# Side-chain replacements in a nanobody designed against a YqcC family protein

The target is a YqcC family protein from Succinimonas.

Target sequence: MSSFKELETILSEMENELKNLGLWDVPEPATEAFKSESPFYLDTMSFNEWLHYVLIRRLRDVIAASGKLPGKVRIFPYAYEYYNEDRSRYMGLLRSIHRLDSFFERTAAAS

Starting nanobody, numbered sequentially: QVKLQQSGGGLVQPGGSLRLSCAASESNLLLYNPGWYRQAPGNQRELVATIYVEGDTDYADSVKGRFTISRDNAKNTVYLQMNNLEPGDTAVYYCNLRDVLIGGPENRYWGQGTQVTVSS

Folding the sequences together gives this model.
């Protein structure tokens, strides 16, 4: 079992939660949106767009290249606040994001 | 603890070419938007070129058509090909990696700098 397999499992769970919310199958943002210098690209995309087209896409590229995983990933606090008005609806997604943060915390400590 | 090692600068005549390299270690270039900046004596550091993980590029107007930024993800290295160099290109050149997952100014890493001198 590799860390890449565990990571892909977490990403797949996150994708499924986004699909259940109707937030996965949305158009990719315009090219200019990816040039943001703001955290989570918050000035140019919604959080679900960032999760899909930046976070999940980039991490899957790393898995495919067998590249070195990031050591510092901390998304849950932002996600928890982002969905503060309807947390019960987003709880499955929030749990998957927390699982992702925990995964990177464990792998950074082991490095 | 991303570490950047630059190479490839030097002295060149006007009209000449140089290729700058910036090798990243202890991280994965797929997680960054690399950029090249330059600073001439007495001037502010200025952006020269950026390449995004999605493949798009941006260039300062003064270098468009002459400079090309590229990345080799297998070698974890960023390049700046500089053609048709002019005396105004004389500067210390810095590579920079900006984290694409957790943005913001604190998640940038800088190379040590390399001198490029264009002189007759």
């Amino acid at each position: 079992m590799s860390s890449f397999k565990e990571l892909e499992t977490i990403l797949s769970e996150m994708e499924n939660e986004l699909k259940n919310l109707g937030l996965w199958d949305v158009p990719e943002p315009a090219t200019e949106a990816f040039k943001s210098e703001s955290p989570f690209y918050l000035d140019t995309m919604s959080f679900n767009e960032w999760l899909h087209y930046v976070l999940i896409r980039r991490l899957r590229d790393v898995i495919a290249a067998s590249g070195k995983l990031p050591g510092k990933v901390r998304i849950f606090p932002y996600a928890y606040e982002y969905y503060n008005e309807d947390r019960s609806r987003y709880m499955g997604l929030l749990r998957s994001i927390h699982r992702l943060d925990s995964f990177f915390e464990r792998t950074a400590a082991a490095s | 603890q991303v570490k950047l090692q630059q190479s490839g600068g030097g002295l060149v005549q006007p009209g000449g070419s140089l290729r700058l390299s910036c090798a990243a270690s202890e991280s994965n270039l797929l997680l960054y938007n690399p950029g090249w900046y330059r600073q001439a004596p007495g001037n502010q550091r200025e952006l020269v070129a950026t390449i995004y993980v999605e493949g798009d590029t941006d260039y300062a107007d003064s270098v468009k058509g002459r400079f090309t930024i590229s990345r080799d993800n297998a070698k974890n290295t960023v390049y700046l090909q500089m053609n048709n160099l002019e005396p105004g290109d004389t500067a210390v050149y810095y590579c920079n990696l900006r984290d694409v997952l957790i943005g913001g100014p604190e998640n940038r890493y800088w190379g040590q700098g390399t001198q490029v001198t264009v002189s007759s």

All structures and binding effects here are computed, not measured, and may be mistaken.

## L101->N

Predicted affinity falls sharply with L101->N in CDR3. The leucine rests against target L55, R58 and P70, whereas the asparagine mutant has no reliably modelled pose. A polar amide probably suits this largely nonpolar site poorly.

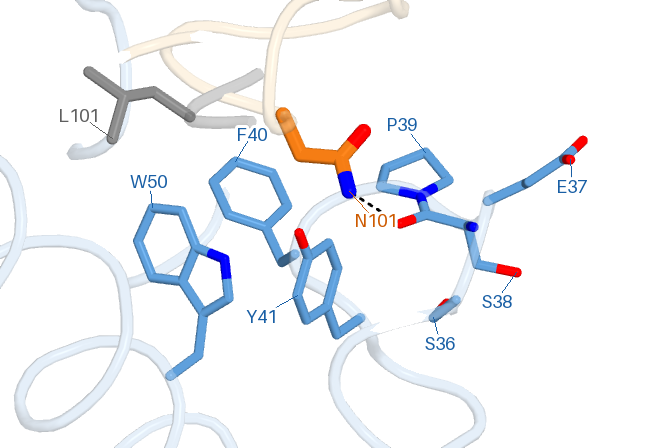
L101->N near target S36 to Y41 and W50, with the old side chain gray, the new one orange and target residues blue. The close-ups each come from a single predicted structure, whose polar contacts are dashed; some don't hold up in repeat predictions, and the text doesn't count them.

## L101->I

L101->I is also expected to hurt binding. Isoleucine still meets target L55 and R58 but loses P70. Since it matches leucine in size and hydrophobicity, the position of the branch seems to matter.

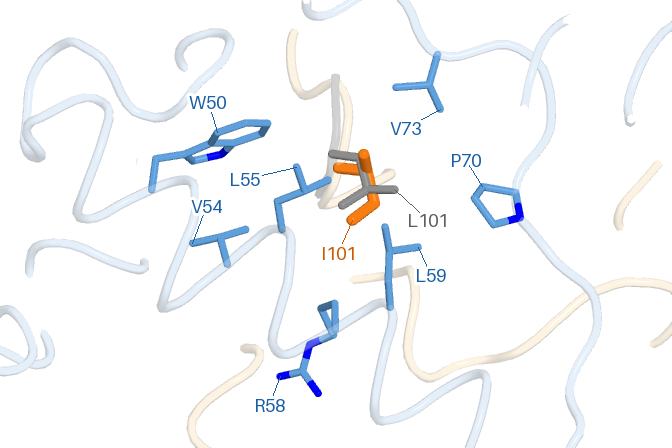
L101->I beside target L55, R58 and P70.

## L30->W

The predicted effect of L30->W in CDR1 is negative. Leucine contacts target D61 and V62, and its backbone hydrogen-bonds to target R58. Tryptophan keeps only V62 and adds A65, while binder D56 loses its contacts with target T31 and K35. The large ring may displace the nanobody.

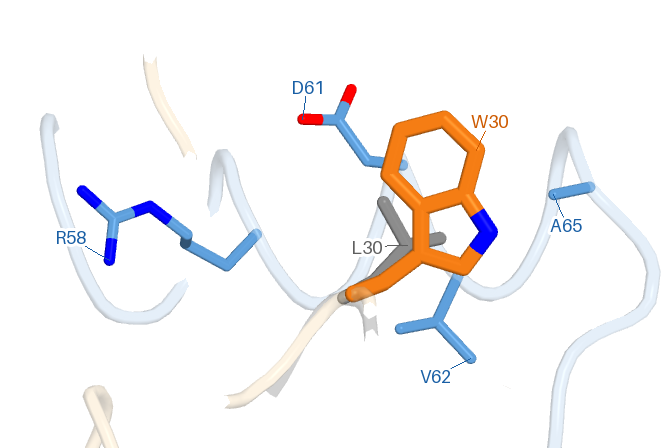
L30->W beside target R58, D61, V62 and A65.

## L30->Y and L101->F

Together, L30->Y and L101->F are predicted to impair binding severely. Tyrosine reaches target D61, V62 and A65 but lacks the backbone hydrogen bond to R58. Phenylalanine retains only target L55. Either ring could be too bulky, and the starting nanobody remains the working design.

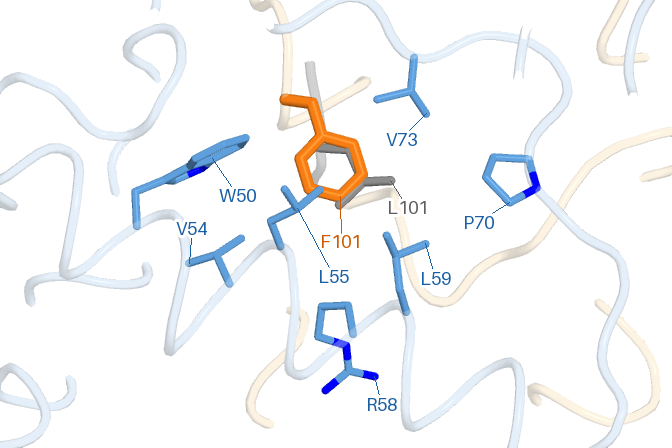
L101->F among target L55, R58 and P70.

## R98->F and G104->L

A steep fall in predicted affinity follows R98->F and G104->L in CDR3. Arginine forms a salt bridge with target E37, which the glycine only grazes. The mutant cannot be placed with confidence, so lost charge and lost loop flexibility are both possible causes.

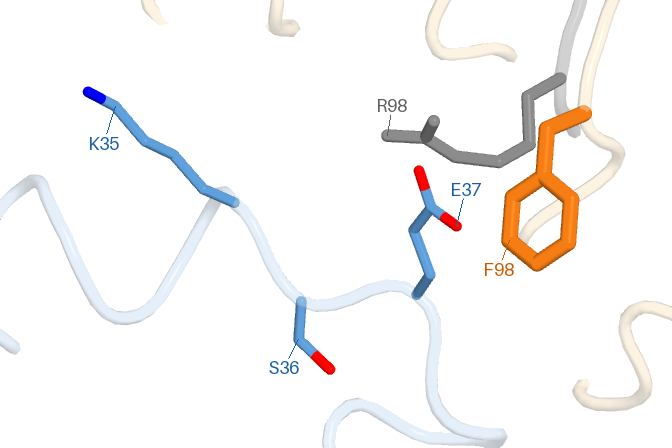
R98->F near target K35, S36 and E37.

## D56->S, I102->R and G103->A

The combination of D56->S in CDR2 with I102->R and G103->A in CDR3 is expected to help. Serine gives up a salt bridge to target K35 but removes a negative charge near target E32, possibly easing repulsion. R102 only brushes target G71 and K72, much as isoleucine skims that region, and A103 extends glycine's light contact from target P39 to F40.

Binder V53 shifts from target R58 to F34 and Y41, and binder E54 loses its salt bridge to R58. No single replacement can be credited, and all three enter the working design.

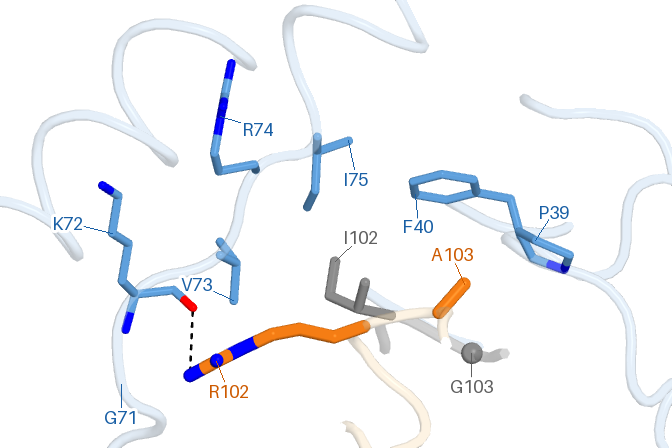
I102->R and G103->A near target P39, F40, G71 and K72.

## N28->D and L30->R

Predicted affinity rises with N28->D and L30->R in CDR1. Position 28 leaves target K68, whose backbone it hydrogen-bonds as asparagine, for V62. R30 lies against target D61 and V62, where its positive charge may complement the aspartate, although the backbone hydrogen bond to target R58 disappears. Binder L31 and V53 gain contact with R58, and binder V100 with target V54. Both replacements are carried forward.

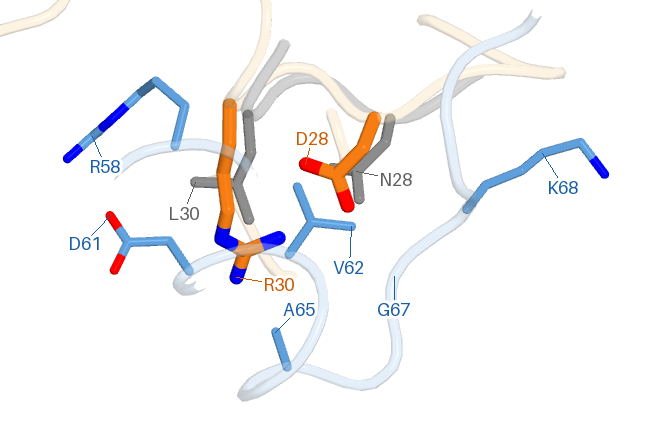
N28->D and L30->R near target R58, D61, V62 and K68.

## D28->N

The reversion D28->N is predicted to impair binding. Asparagine leaves target V62 and recovers the hydrogen bond to the K68 backbone, while binder R30 gains a salt bridge to target D61 and contact with A65. These gains do not explain the result, but they come with evidence that aspartate itself contributes when R30 is present.

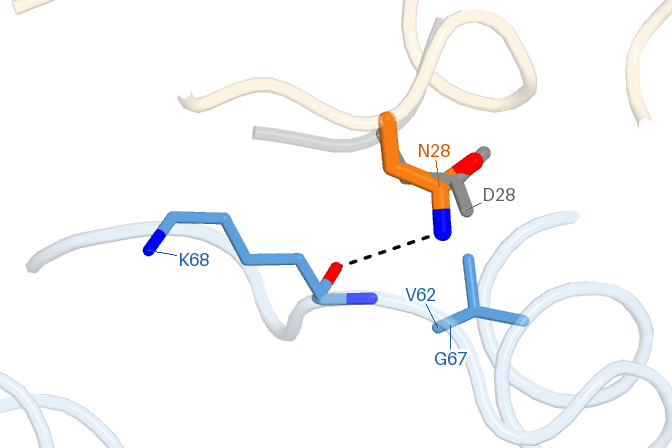
D28->N near target V62, G67 and K68.

## R30->I, E54->P and D58->N

For R30->I with the CDR2 replacements E54->P and D58->N, the predicted effect is negative. Isoleucine keeps target D61 and V62 and restores the backbone hydrogen bond to R58, while binder D28 moves from V62 to K68. Proline loses glutamate's contact with target F34, and asparagine forfeits the salt bridge to target K35. The weakened CDR2 contacts may be responsible, but the three effects cannot be separated.

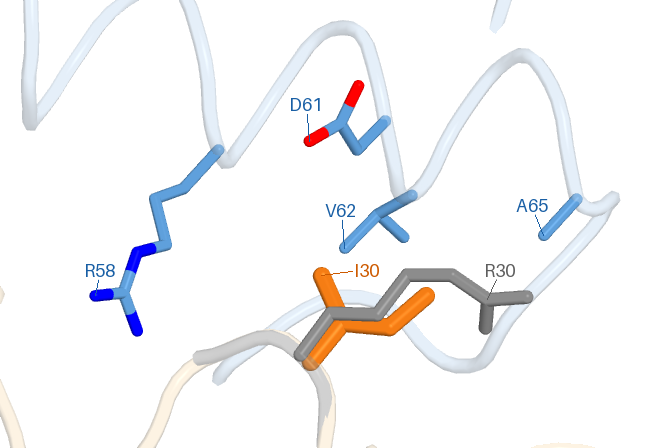
R30->I beside target R58, D61 and V62.

## V53->A

V53->A in CDR2 leaves predicted affinity essentially unchanged, and the working design keeps valine. Alanine still touches target R58 but loses the backbone hydrogen bond to it, along with contacts to target F34 and Y41. Valine's contacts apparently bring little net benefit.

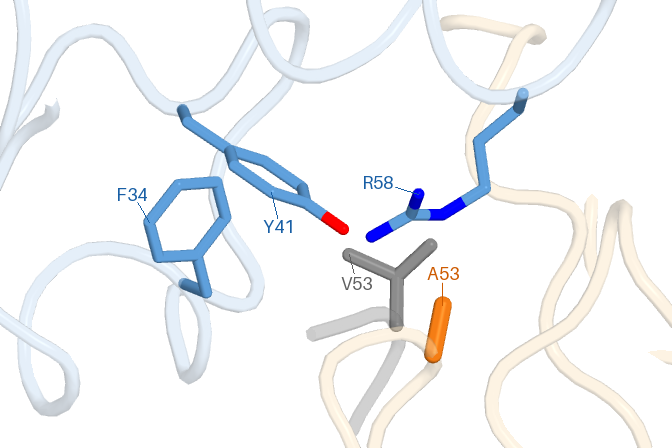
V53->A near target F34, Y41 and R58.

## D28->N, R30->L and R102->G

Combining D28->N, R30->L and R102->G is expected to hurt. N28 moves from target V62 to G67 and K68, L30 trades contact with target D61 for the backbone hydrogen bond to R58, and G102 loses a faint contact with target K72. Binder L31 and V53 also let go of R58. Because D28->N is unfavorable alone, the other two replacements need not be at fault.

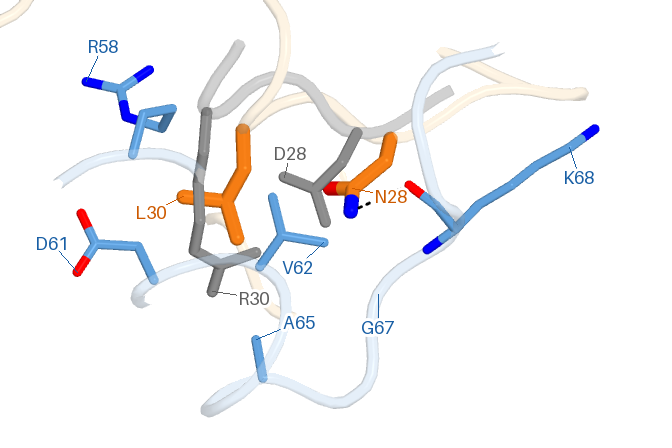
D28->N and R30->L near target R58, D61, V62 and K68.

## D58->N and V100->I

The predicted effect of D58->N with V100->I is neutral, so neither is retained. Asparagine loses the salt bridge to target K35, although the backbone of binder T57 now hydrogen-bonds to that residue. In CDR3, the larger I100 adds target R58 to valine's contact with V54. Either the salt bridge is dispensable or the gains offset it.

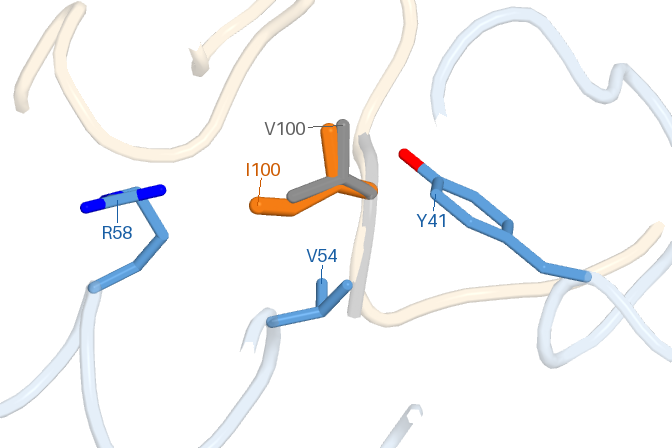
V100->I beside target V54 and R58.

## D99->F and V100->I

Predicted affinity holds about level with D99->F and V100->I in CDR3. Aspartate has no lasting target contact, whereas phenylalanine lies against target P70 and V73. I100 again adds target R58, and binder L101 gains target W50 and V73, but binder R98 loses contact with target E37. The extra nonpolar packing gives no clear advantage and is not adopted.

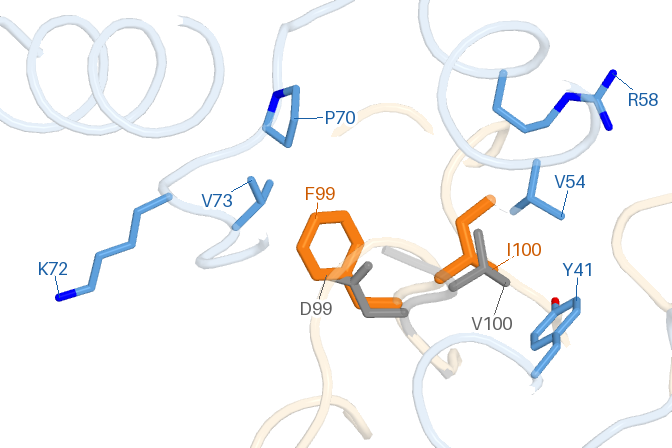
D99->F and V100->I near target V54, R58, P70 and V73.

## E54->R and R98->K

E54->R with R98->K is predicted to impair binding. R54 keeps target F34 and adds a salt bridge to E28 and a hydrogen bond to the P29 backbone. K98 stays at target E37 and forms a salt bridge there. However, binder D28, L31 and V100 lose target V62, R58 and V54, respectively, suggesting that the new charge pairs come at the cost of central packing.

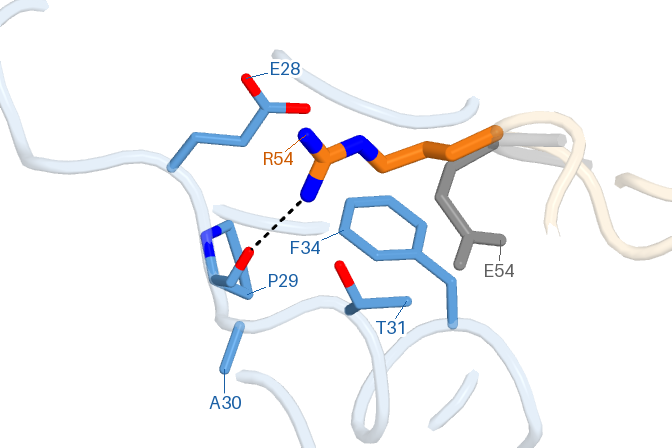
E54->R near target E28, P29 and F34.

## V53->G

V53->G is expected to help and joins the working design. Glycine gives up target F34 and Y41 and scarcely meets R58, which also loses contact with binder L31. Instead, target R58 gains hydrogen bonds from the binder's R30 and Y32 backbones and from N33. Since alanine is neutral, removing the side chain entirely may supply the room or flexibility that lets CDR1 engage this arginine.

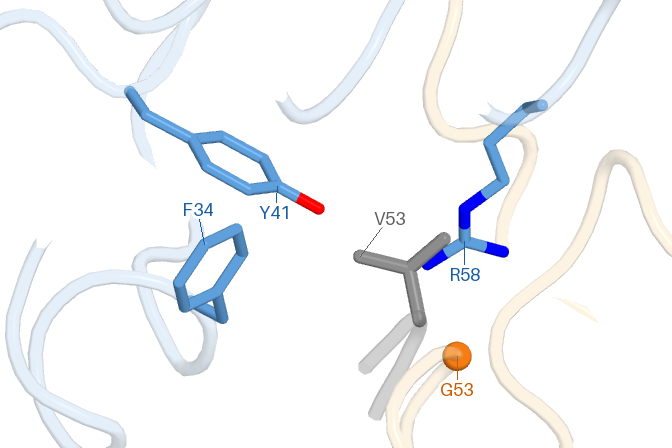
V53->G near target F34, Y41 and R58.

## D99->F and V100->I with G53

With G53 in place, D99->F and V100->I again make little predicted difference. F99 reaches target P70 and V73, while I100 keeps R58 but loses V54. Binder L31 gains target R58 and L59, and binder D28 forms a backbone hydrogen bond with target K68. The contacts do not explain the lack of benefit, and the working design stands.

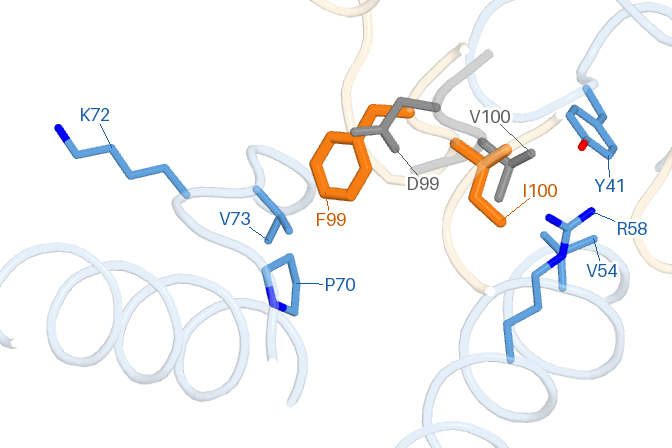
D99->F and V100->I near target V54, R58, P70 and V73.

## What the predictions favor

The best design carries N28->D, L30->R, V53->G, D56->S, I102->R and G103->A. Its modelled interface is confident, and its predicted binding is far better than that of the starting nanobody.

Final sequence: QVKLQQSGGGLVQPGGSLRLSCAASESDLRLYNPGWYRQAPGNQRELVATIYGEGSTDYADSVKGRFTISRDNAKNTVYLQMNNLEPGDTAVYYCNLRDVLRAGPENRYWGQGTQVTVSS

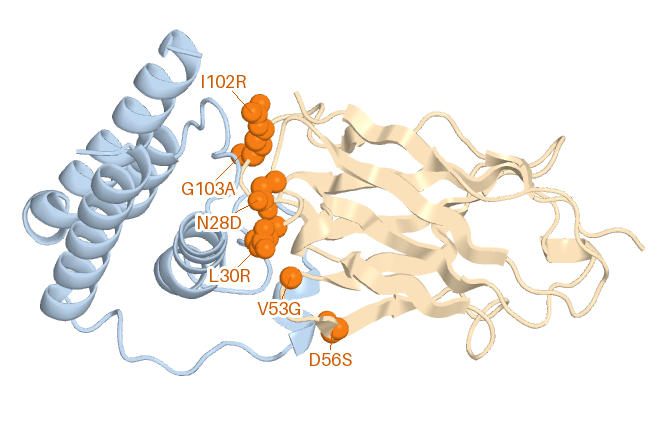
The final complex, with the target pale blue, the binder pale orange and side chains that differ from the start as orange spheres.

The modelled interface centers on target R58 and the helix around it. The predictions favor leucine at binder position 101, against target L55 and L59, flanked by V100 on target V54 and R58. They also favor glycine at binder position 53, with CDR1 hydrogen-bonding to R58. In that loop, the binder's acidic D28, basic R30 and nonpolar L31 together cover target D61, V62 and P70.

At the edges, binder Y52 and D58 meet target K35, and binder E54 meets F34. The binder's basic R98 and R108 face target E37, and its small A103 fits against target P39 and F40, although none of these is tested alone.

The predictions argue against asparagine or isoleucine at binder position 101, tryptophan at 30, asparagine at 28 alongside R30, and paired aromatic rings at 30 and 101. Added bulk at 99 and 100 brings no expected gain, and new peripheral salt bridges appear not to repay lost packing along the central helix.